# Reshaping a nanobody's interface with ClpS

The target is the ATP-dependent Clp protease adapter protein ClpS from Rhizobiaceae.

Target sequence: MAGDTTLTPKTTTKPKLERPKLYKVMLVNDDYTPREFVTMVLKAVFRMSEDTGRRVMMTAHQMGVAVVVVCTKDIAETKATEAIDLAKEAGFPLMFTTEPEE

Starting nanobody, numbered sequentially along the chain: EVQLVESGGGLVQAGGSLRLSCAASGRTSSILYMGWFRQAPGKERTFVARIRWKRGRTYYADSVKGRFTISRDNAKNTVYLQMNSLKPEDTAIYYCAALVLSSGGFGELYWGQGTQVTVSS

Here is the predicted structure of the unmutated complex.
Amino acid sequence: MAGDTTLTPKTTTKPKLERPKLYKVMLVNDDYTPREFVTMVLKAVFRMSEDTGRRVMMTAHQMGVAVVVVCTKDIAETKATEAIDLAKEAGFPLMFTTEPEE
Amino acid sequence: EVQLVESGGGLVQAGGSLRLSCAASGRTSSILYMGWFRQAPGKERTFVARIRWKRGRTYYADSVKGRFTISRDNAKNTVYLQMNSLKPEDTAIYYCAALVLSSGGFGELYWGQGTQVTVSS
């Protein structure tokens, strides 16, 4: 029998084997997207406060990337897509990517 | 609440080498990335190199590729910068940085105090 740690045989046909593997949503710096817009996306999509959003935006500026959130793969991909689509609608090349936490 | 302490800076002739170290203490289990930045007199602080803490993947600024190597020792919570073939334009204060996962789920950036590297011709 498969548990979360032992990976024993499947217990039912339905329970998806969501491994407890987390993913980072990464904000990628670019030279074209205004800082105010980046902060707005972080607030709207990732529910950051103004202060946190500015700090994460500045981290991306300084390091070239920033970690926005760590969550499950499906949520990370959904949130990254929402943010990318918002930027695309506004005409900016702002990019978010996902990668494993480890 | 991560503290970073750099060491290894100094005066060196062009063509020479130096190895910088940066020891992290405090909430080190949440470190995602560590890296090196530098600030030349009158200039903005710029990226030099960073390393993904657990998997060790490295990233470099174009100006240092092939000359500088970032590495880490996870057991000692220490990141290193091996600087070879040094040029006068590498003269700067070198800062260690750590990107640490906050309780809120985003990365927080922490800085060391810096160590001076001076490359004479």

None of these binders has been made or assayed, and every structure and effect on binding is a prediction.

## The CDR loops around target V67 and V70

The first variant replaces S with K at position 102, in the binder's CDR3, and is predicted to impair binding severely. S102 has no persistent contact with the target, yet with lysine there the nanobody cannot be placed reliably on ClpS. The contacts do not explain the loss. The starting design remains the incumbent, the best design so far.

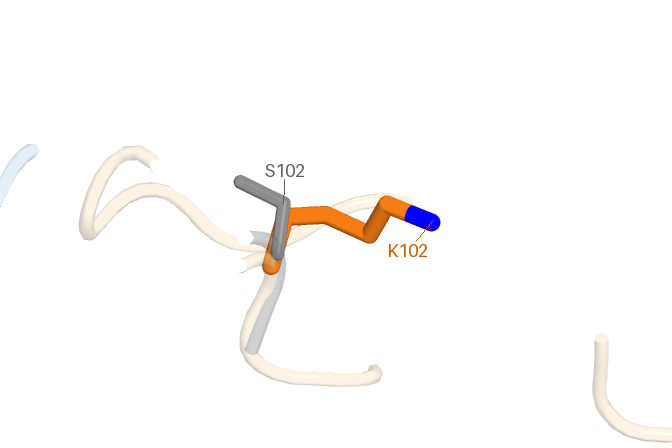
Binder S to K at position 102, with the old side chain gray and the new one orange; target residues, blue in close-ups, are too distant to appear here. In every panel, a dashed line is a polar contact in that particular model; the description keeps to bonds found in a majority of the models.

Next comes L to D at position 32 in CDR1, which is predicted to destabilize the complex. L32 rests against target V67, while the variant has no dependable binding geometry. Aspartate plausibly gives up a hydrophobic contact without gaining enough in return in this background. The incumbent keeps leucine.

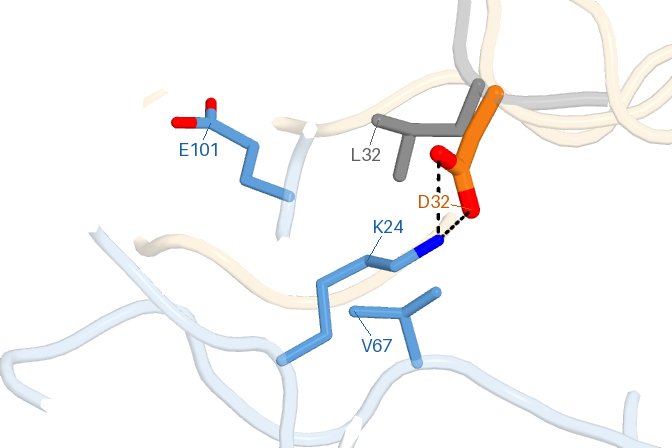
L to D at position 32, beside target K24, V67 and E101.

Two replacements, R to G at position 50 in CDR2 and G to A at position 105 in CDR3, are together predicted to impair binding greatly. R50 lies against target M63 and hydrogen-bonds to its backbone, and G105 makes a main-chain hydrogen bond with target V70. The variant's placement is uncertain. Glycine removes the side chain that reaches M63, and alanine may restrict the loop's backbone, so either could be responsible. Neither is kept.

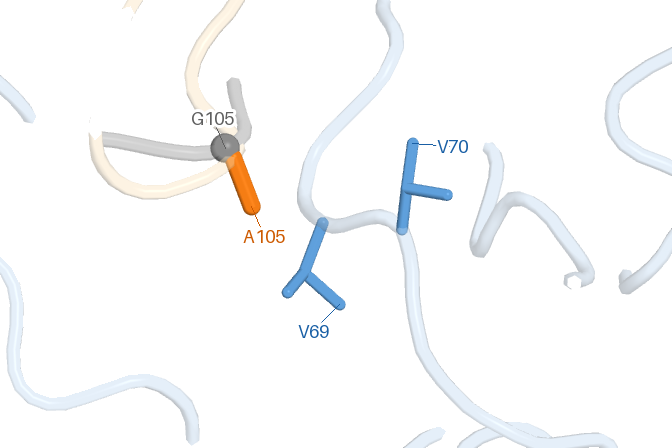
G to A at position 105, overlaid on the incumbent's pose near target V69 and V70.

Pairing R to N at position 52 in CDR2 with L to A at position 101 in CDR3 is predicted to destabilize the complex sharply. Although close to the positive target K24, R52 forms a salt bridge with target E99 and hydrogen-bonds to the backbone of target P100 and E102. Binder L101 leans on target V70. No trustworthy arrangement emerges for the variant, perhaps because the shorter side chains fall short of these partners and asparagine has no charge for a salt bridge. The pair is dropped.

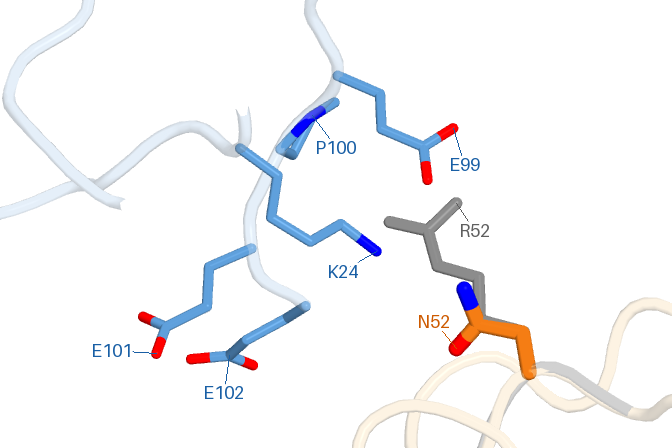
R to N at position 52, laid onto the incumbent's pose with target K24, E99, P100, E101 and E102.

On its own, L to V at position 101 is predicted to impair binding heavily. Leucine touches target V70, but the valine variant docks too uncertainly for its contacts to be read. The shorter, β-branched side chain may fit poorly with the loops as they are currently arranged. The starting design stands.

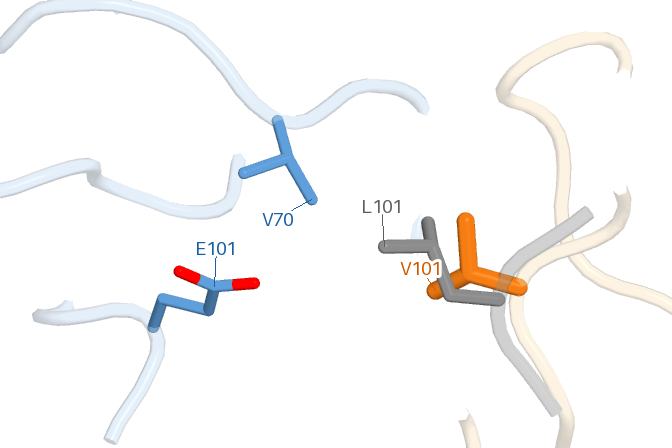
L to V at position 101, superimposed on the incumbent's pose beside target V70 and E101.

## The target's helix and neighbouring strands

The next variant combines L to D at position 32, R to K at position 50 and F to P at position 106, one replacement in each CDR. It is predicted to improve binding and becomes the incumbent.

Where L32 met target V67, D32 lies against target K24 and forms a salt bridge with it. K50 preserves the hydrogen bond to the backbone of target M63, though not arginine's close packing. P106 keeps phenylalanine's contacts with T52 and V56 on the target's helix and V68 on its strand, and adds target M48. Elsewhere, binder Y33 gains contact with target V65 and loses its hydrogen bond to target K24. Binder L101 shifts from target V70 to V67, and binder R55 stops resting against target E102.

Proline's compact ring may suit this mostly nonpolar patch while stiffening CDR3, but no single replacement can take the credit. Since D32 alone is unfavorable, its effect may depend on the other two, or they may simply outweigh it.

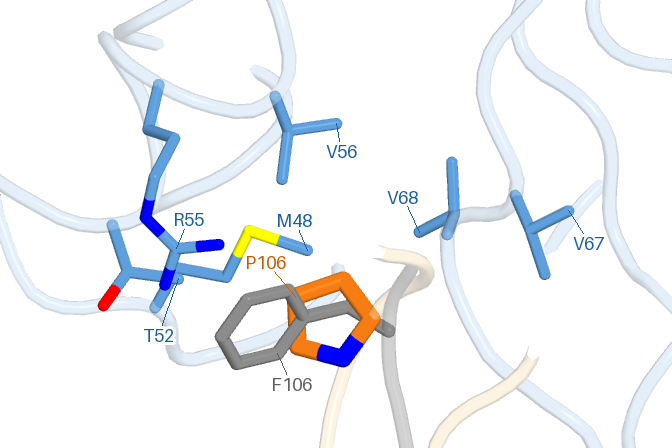
F to P at position 106, among target M48, T52, R55, V56, V67 and V68.

On this new incumbent, R to E at position 52 with G to L at position 107 in CDR3 is predicted to destabilize the complex severely. R52 pairs with target E99, and the backbone of G107 hydrogen-bonds to that of target V67. The variant finds no well-defined position. Glutamate would face a like charge, and leucine could crowd the place where the backbones meet. Both are discarded.

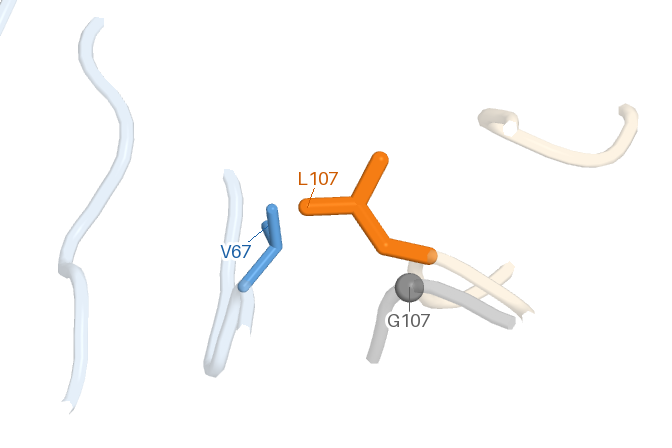
G to L at position 107, overlaid on the incumbent's pose next to target V67.

Within CDR3, L to D at position 101 plus L to I at position 109 is predicted to impair binding by a wide margin. L101 now contacts target V67 and E101, while L109 sits against T59, Q62 and M63 on the target's helix. The new contacts cannot be assigned reliably. Aspartate may be repelled by target E101, and isoleucine's different branching may fit the helix less well. The incumbent is unchanged.

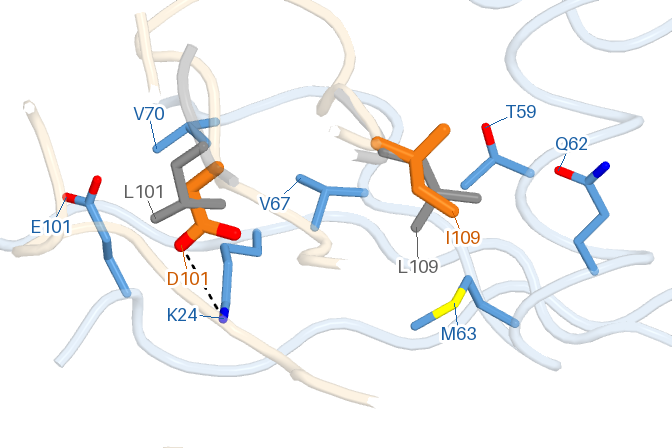
L to D at position 101 and L to I at position 109, with target K24, T59, Q62, M63, V67, V70 and E101.

The following variant carries only L to V at position 101. It is predicted to stabilize the complex and takes over as incumbent. In place of leucine's packing against target V67 and E101, valine merely grazes those residues and target K24 and V70. Binder D32 retains its salt bridge but loses its packing with target K24, and now sits near the negative target E99. Binder R55 loses a hydrogen bond to the backbone of target E102, and binder W111 loses contact with target Q62.

These changes offer no clear reason for the gain. The same replacement is strongly unfavorable in the starting design, so a verdict on a side chain may hold only for the sequence around it.

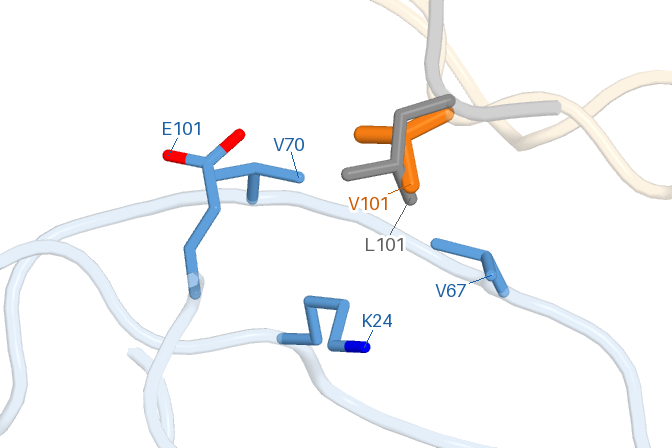
L to V at position 101, near target K24, V67, V70 and E101.

## The surface around target M63 and V65

In CDR2, K to M at position 50 is predicted to impair binding drastically. K50 donates a hydrogen bond to the backbone of target M63, and with methionine the nanobody's placement becomes unclear. Methionine's side chain is of similar length but uncharged, and cannot donate that bond. Arginine and lysine both can, which suggests that the polar tip matters. Lysine stays.

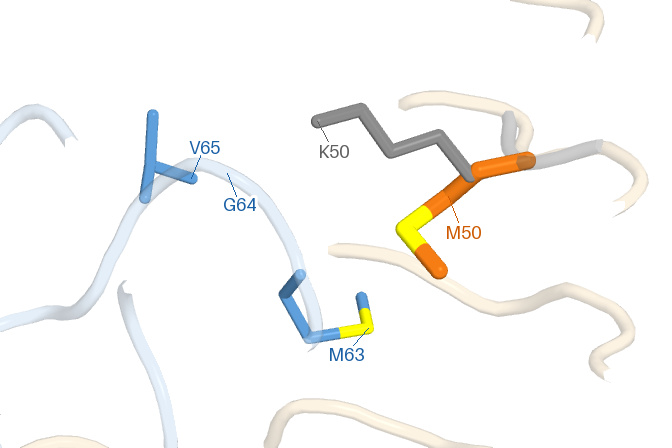
K to M at position 50, laid onto the incumbent's pose by target M63, G64 and V65.

A variant with L to V at position 99 and L to T at position 109, both in CDR3, is predicted to destabilize the complex greatly. L99 covers target V65 and V67, and L109 covers target T59, Q62 and M63. No reliable geometry remains. Shortening both leucines probably leaves this surface less well filled, although their effects cannot be separated. Neither replacement is retained.

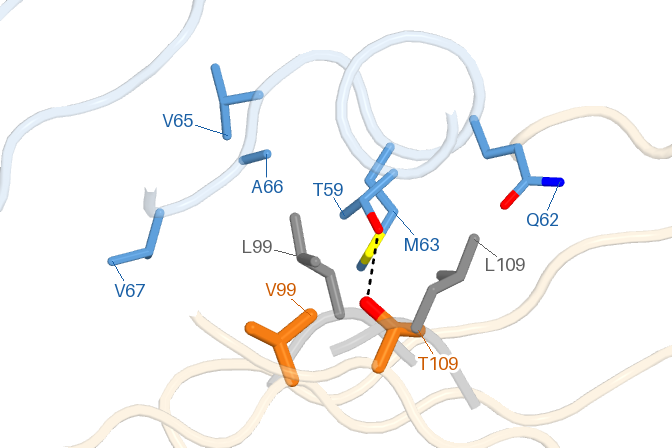
L to V at position 99 and L to T at position 109, facing target T59, Q62, M63, V65, A66 and V67.

Three replacements follow: D to N at position 32, R to N at position 52 and L to D at position 109. The set is predicted to impair binding severely and is dropped. In the incumbent, D32 and R52 form salt bridges with target K24 and E99 respectively, and L109 lies along the target's helix. The variant's contacts are unresolved, but asparagines cannot sustain either bridge, and aspartate would bring a charge close to the nonpolar target M63.

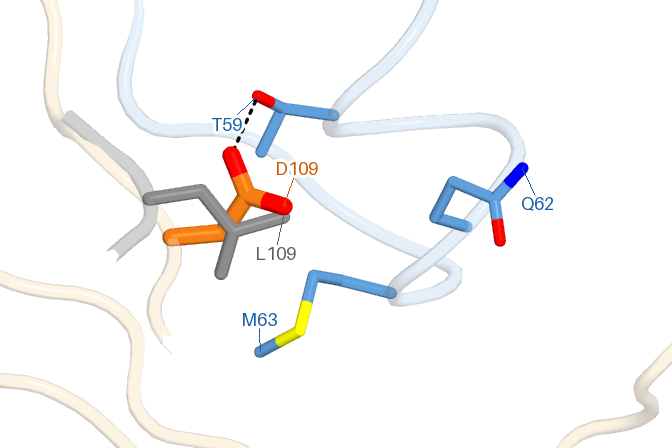
L to D at position 109, beside target T59, Q62 and M63.

With L to W at position 99, the prediction is a strongly destabilized complex. Leucine fits against target V65 and V67, whereas tryptophan yields no convincing fit. Both are hydrophobic, so the bulk and shape of the indole ring are the likelier problem. L99 remains.

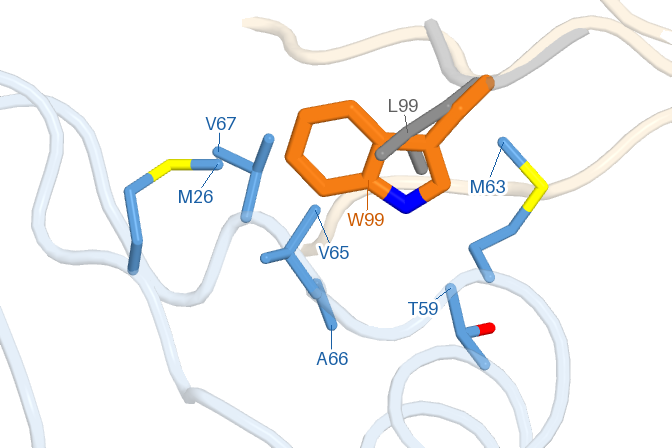
L to W at position 99, superimposed on the incumbent's pose among target M26, T59, M63, V65, A66 and V67.

Combining Y to M at position 33 in CDR1, L to V at position 99 and L to T at position 109 is predicted to impair binding heavily. Y33 touches target M63 and V65, the same surface that the two leucines cover, and the variant cannot be positioned with any certainty. The two CDR3 replacements are already unfavorable as a pair, so this shows only that M33 does not rescue them. The incumbent holds.

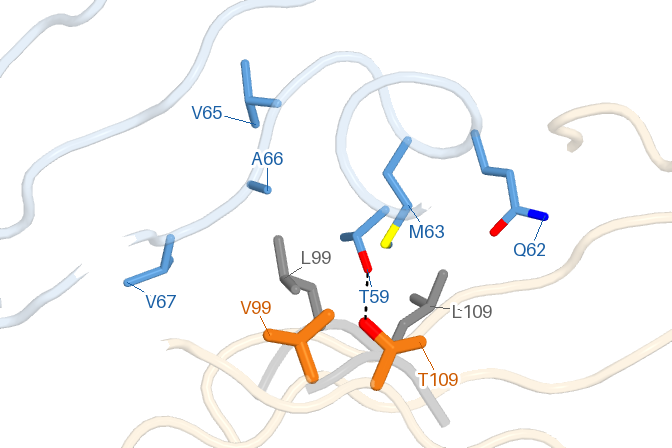
L to V at position 99 and L to T at position 109, shown with target T59, Q62, M63, V65, A66 and V67.

## The target's acidic tail and strand edge

In CDR2, R to P at position 52 together with R to Y at position 55 is predicted to destabilize the complex sharply. Binder R52 bridges to target E99 near target K24, while binder R55 only brushes target E102. The variant has no clear binding mode. It removes positive charge beside an acidic stretch, and proline may also distort the loop. Both arginines stay.

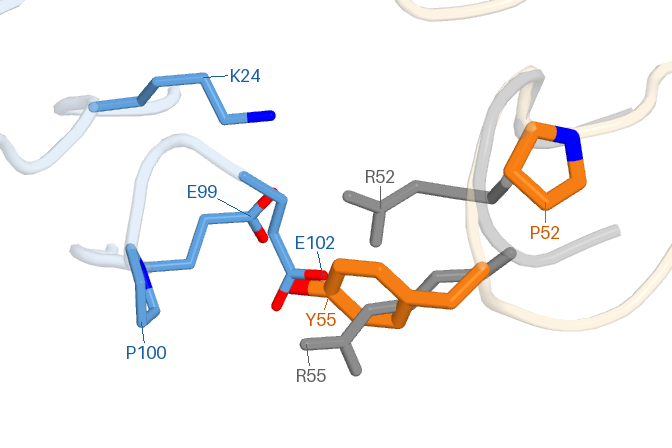
R to P at position 52 and R to Y at position 55, overlaid on the incumbent's pose with target K24, E99, P100 and E102.

Another pair, R to K at position 55 and G to M at position 107, is predicted to impair binding greatly and is set aside. Binder R55 makes only glancing contact with target E102, whereas G107 bonds backbone to backbone with target V67. The new arrangement is uncertain. Because lysine conserves the charge, crowding by methionine is the more plausible cause, though this variant does not isolate it.

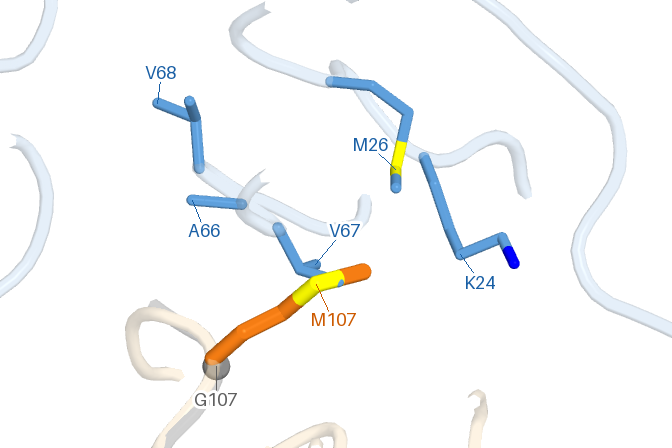
G to M at position 107, laid onto the incumbent's pose near target K24, M26, A66, V67 and V68.

## The rim of the interface and the helix face

A variant with S to G at position 29 in CDR1 and S to K at position 102 in CDR3 is predicted to improve binding, and it becomes the incumbent. Neither serine has a lasting contact with the target. G29 has none either, and K102 just skims target V70, so the contacts leave the gain unexplained. K102 alone is strongly unfavorable in the starting design; the difference here could come from G29, the replacements adopted since, or both.

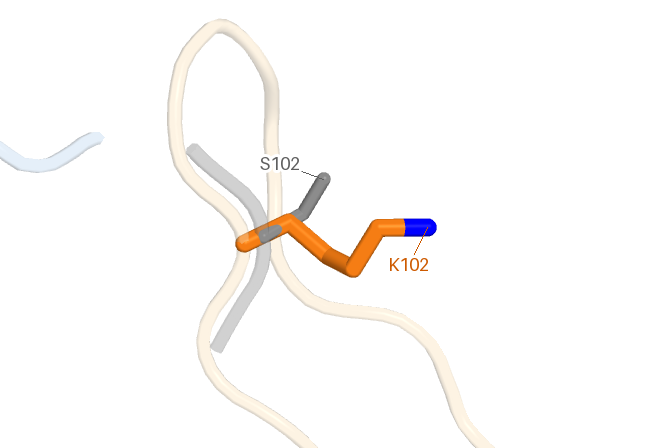
S to K at position 102, with no target residue near enough to be drawn.

The replacement of L to E at position 109 is predicted to destabilize the complex severely. Glutamate still reaches target T59 and M63 but loses leucine's contact with target Q62. Binder F37, in the framework, also loses Q62, and binder Y33 leaves target M63 and V65. In exchange, binder D32 settles against target K24, Y33 hydrogen-bonds to target E99, and binder R52 hydrogen-bonds to the backbone of target P100. These gains apparently cannot offset the lost packing and the likely cost of partly burying a carboxylate. Leucine is kept.

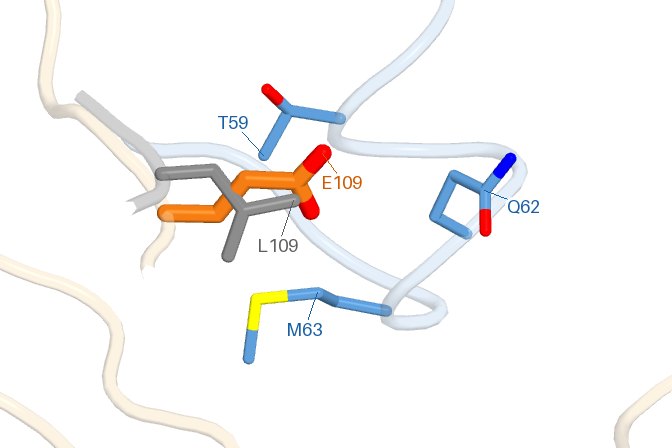
L to E at position 109, against target T59, Q62 and M63.

## The whole interface

The last incumbent is the best design overall. It carries G29, D32, K50, V101, K102 and P106, which together are predicted to improve binding greatly over the start, and its interface is modelled with confidence.

Final sequence: EVQLVESGGGLVQAGGSLRLSCAASGRTGSIDYMGWFRQAPGKERTFVAKIRWKRGRTYYADSVKGRFTISRDNAKNTVYLQMNSLKPEDTAIYYCAALVVKSGGPGELYWGQGTQVTVSS

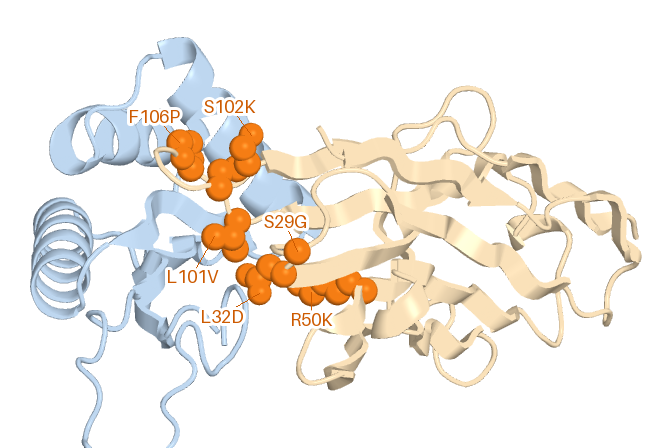
The final complex, with the target pale blue, the binder pale orange and the side chains that differ from the start as orange spheres.

The predictions favor a binder that covers the target's helix and adjoining strand with closely fitting, largely nonpolar side chains. Binder Y33, F37, L99 and L109 share the surface formed by target T59, Q62, M63, V65 and V67, and binder P106 meets target M48, T52, V56 and V68. Leucine is preferred at positions 99 and 109, where single replacements argue against a bulky tryptophan and a charged glutamate, respectively.

Around this core, the predictions favor a positive hydrogen-bond donor at position 50 for the backbone of target M63. They also favor aspartate at 32 opposite target K24, arginine at 52 opposite target E99, and glycine at 107 for backbone pairing with target V67, although support for these and for P106 comes only from combined replacements. Variants that strip these charges or put a large side chain at 107 fare poorly. D32, V101 and K102 are each unfavorable alone in the starting design, so the predictions support them only in the company of the other retained replacements.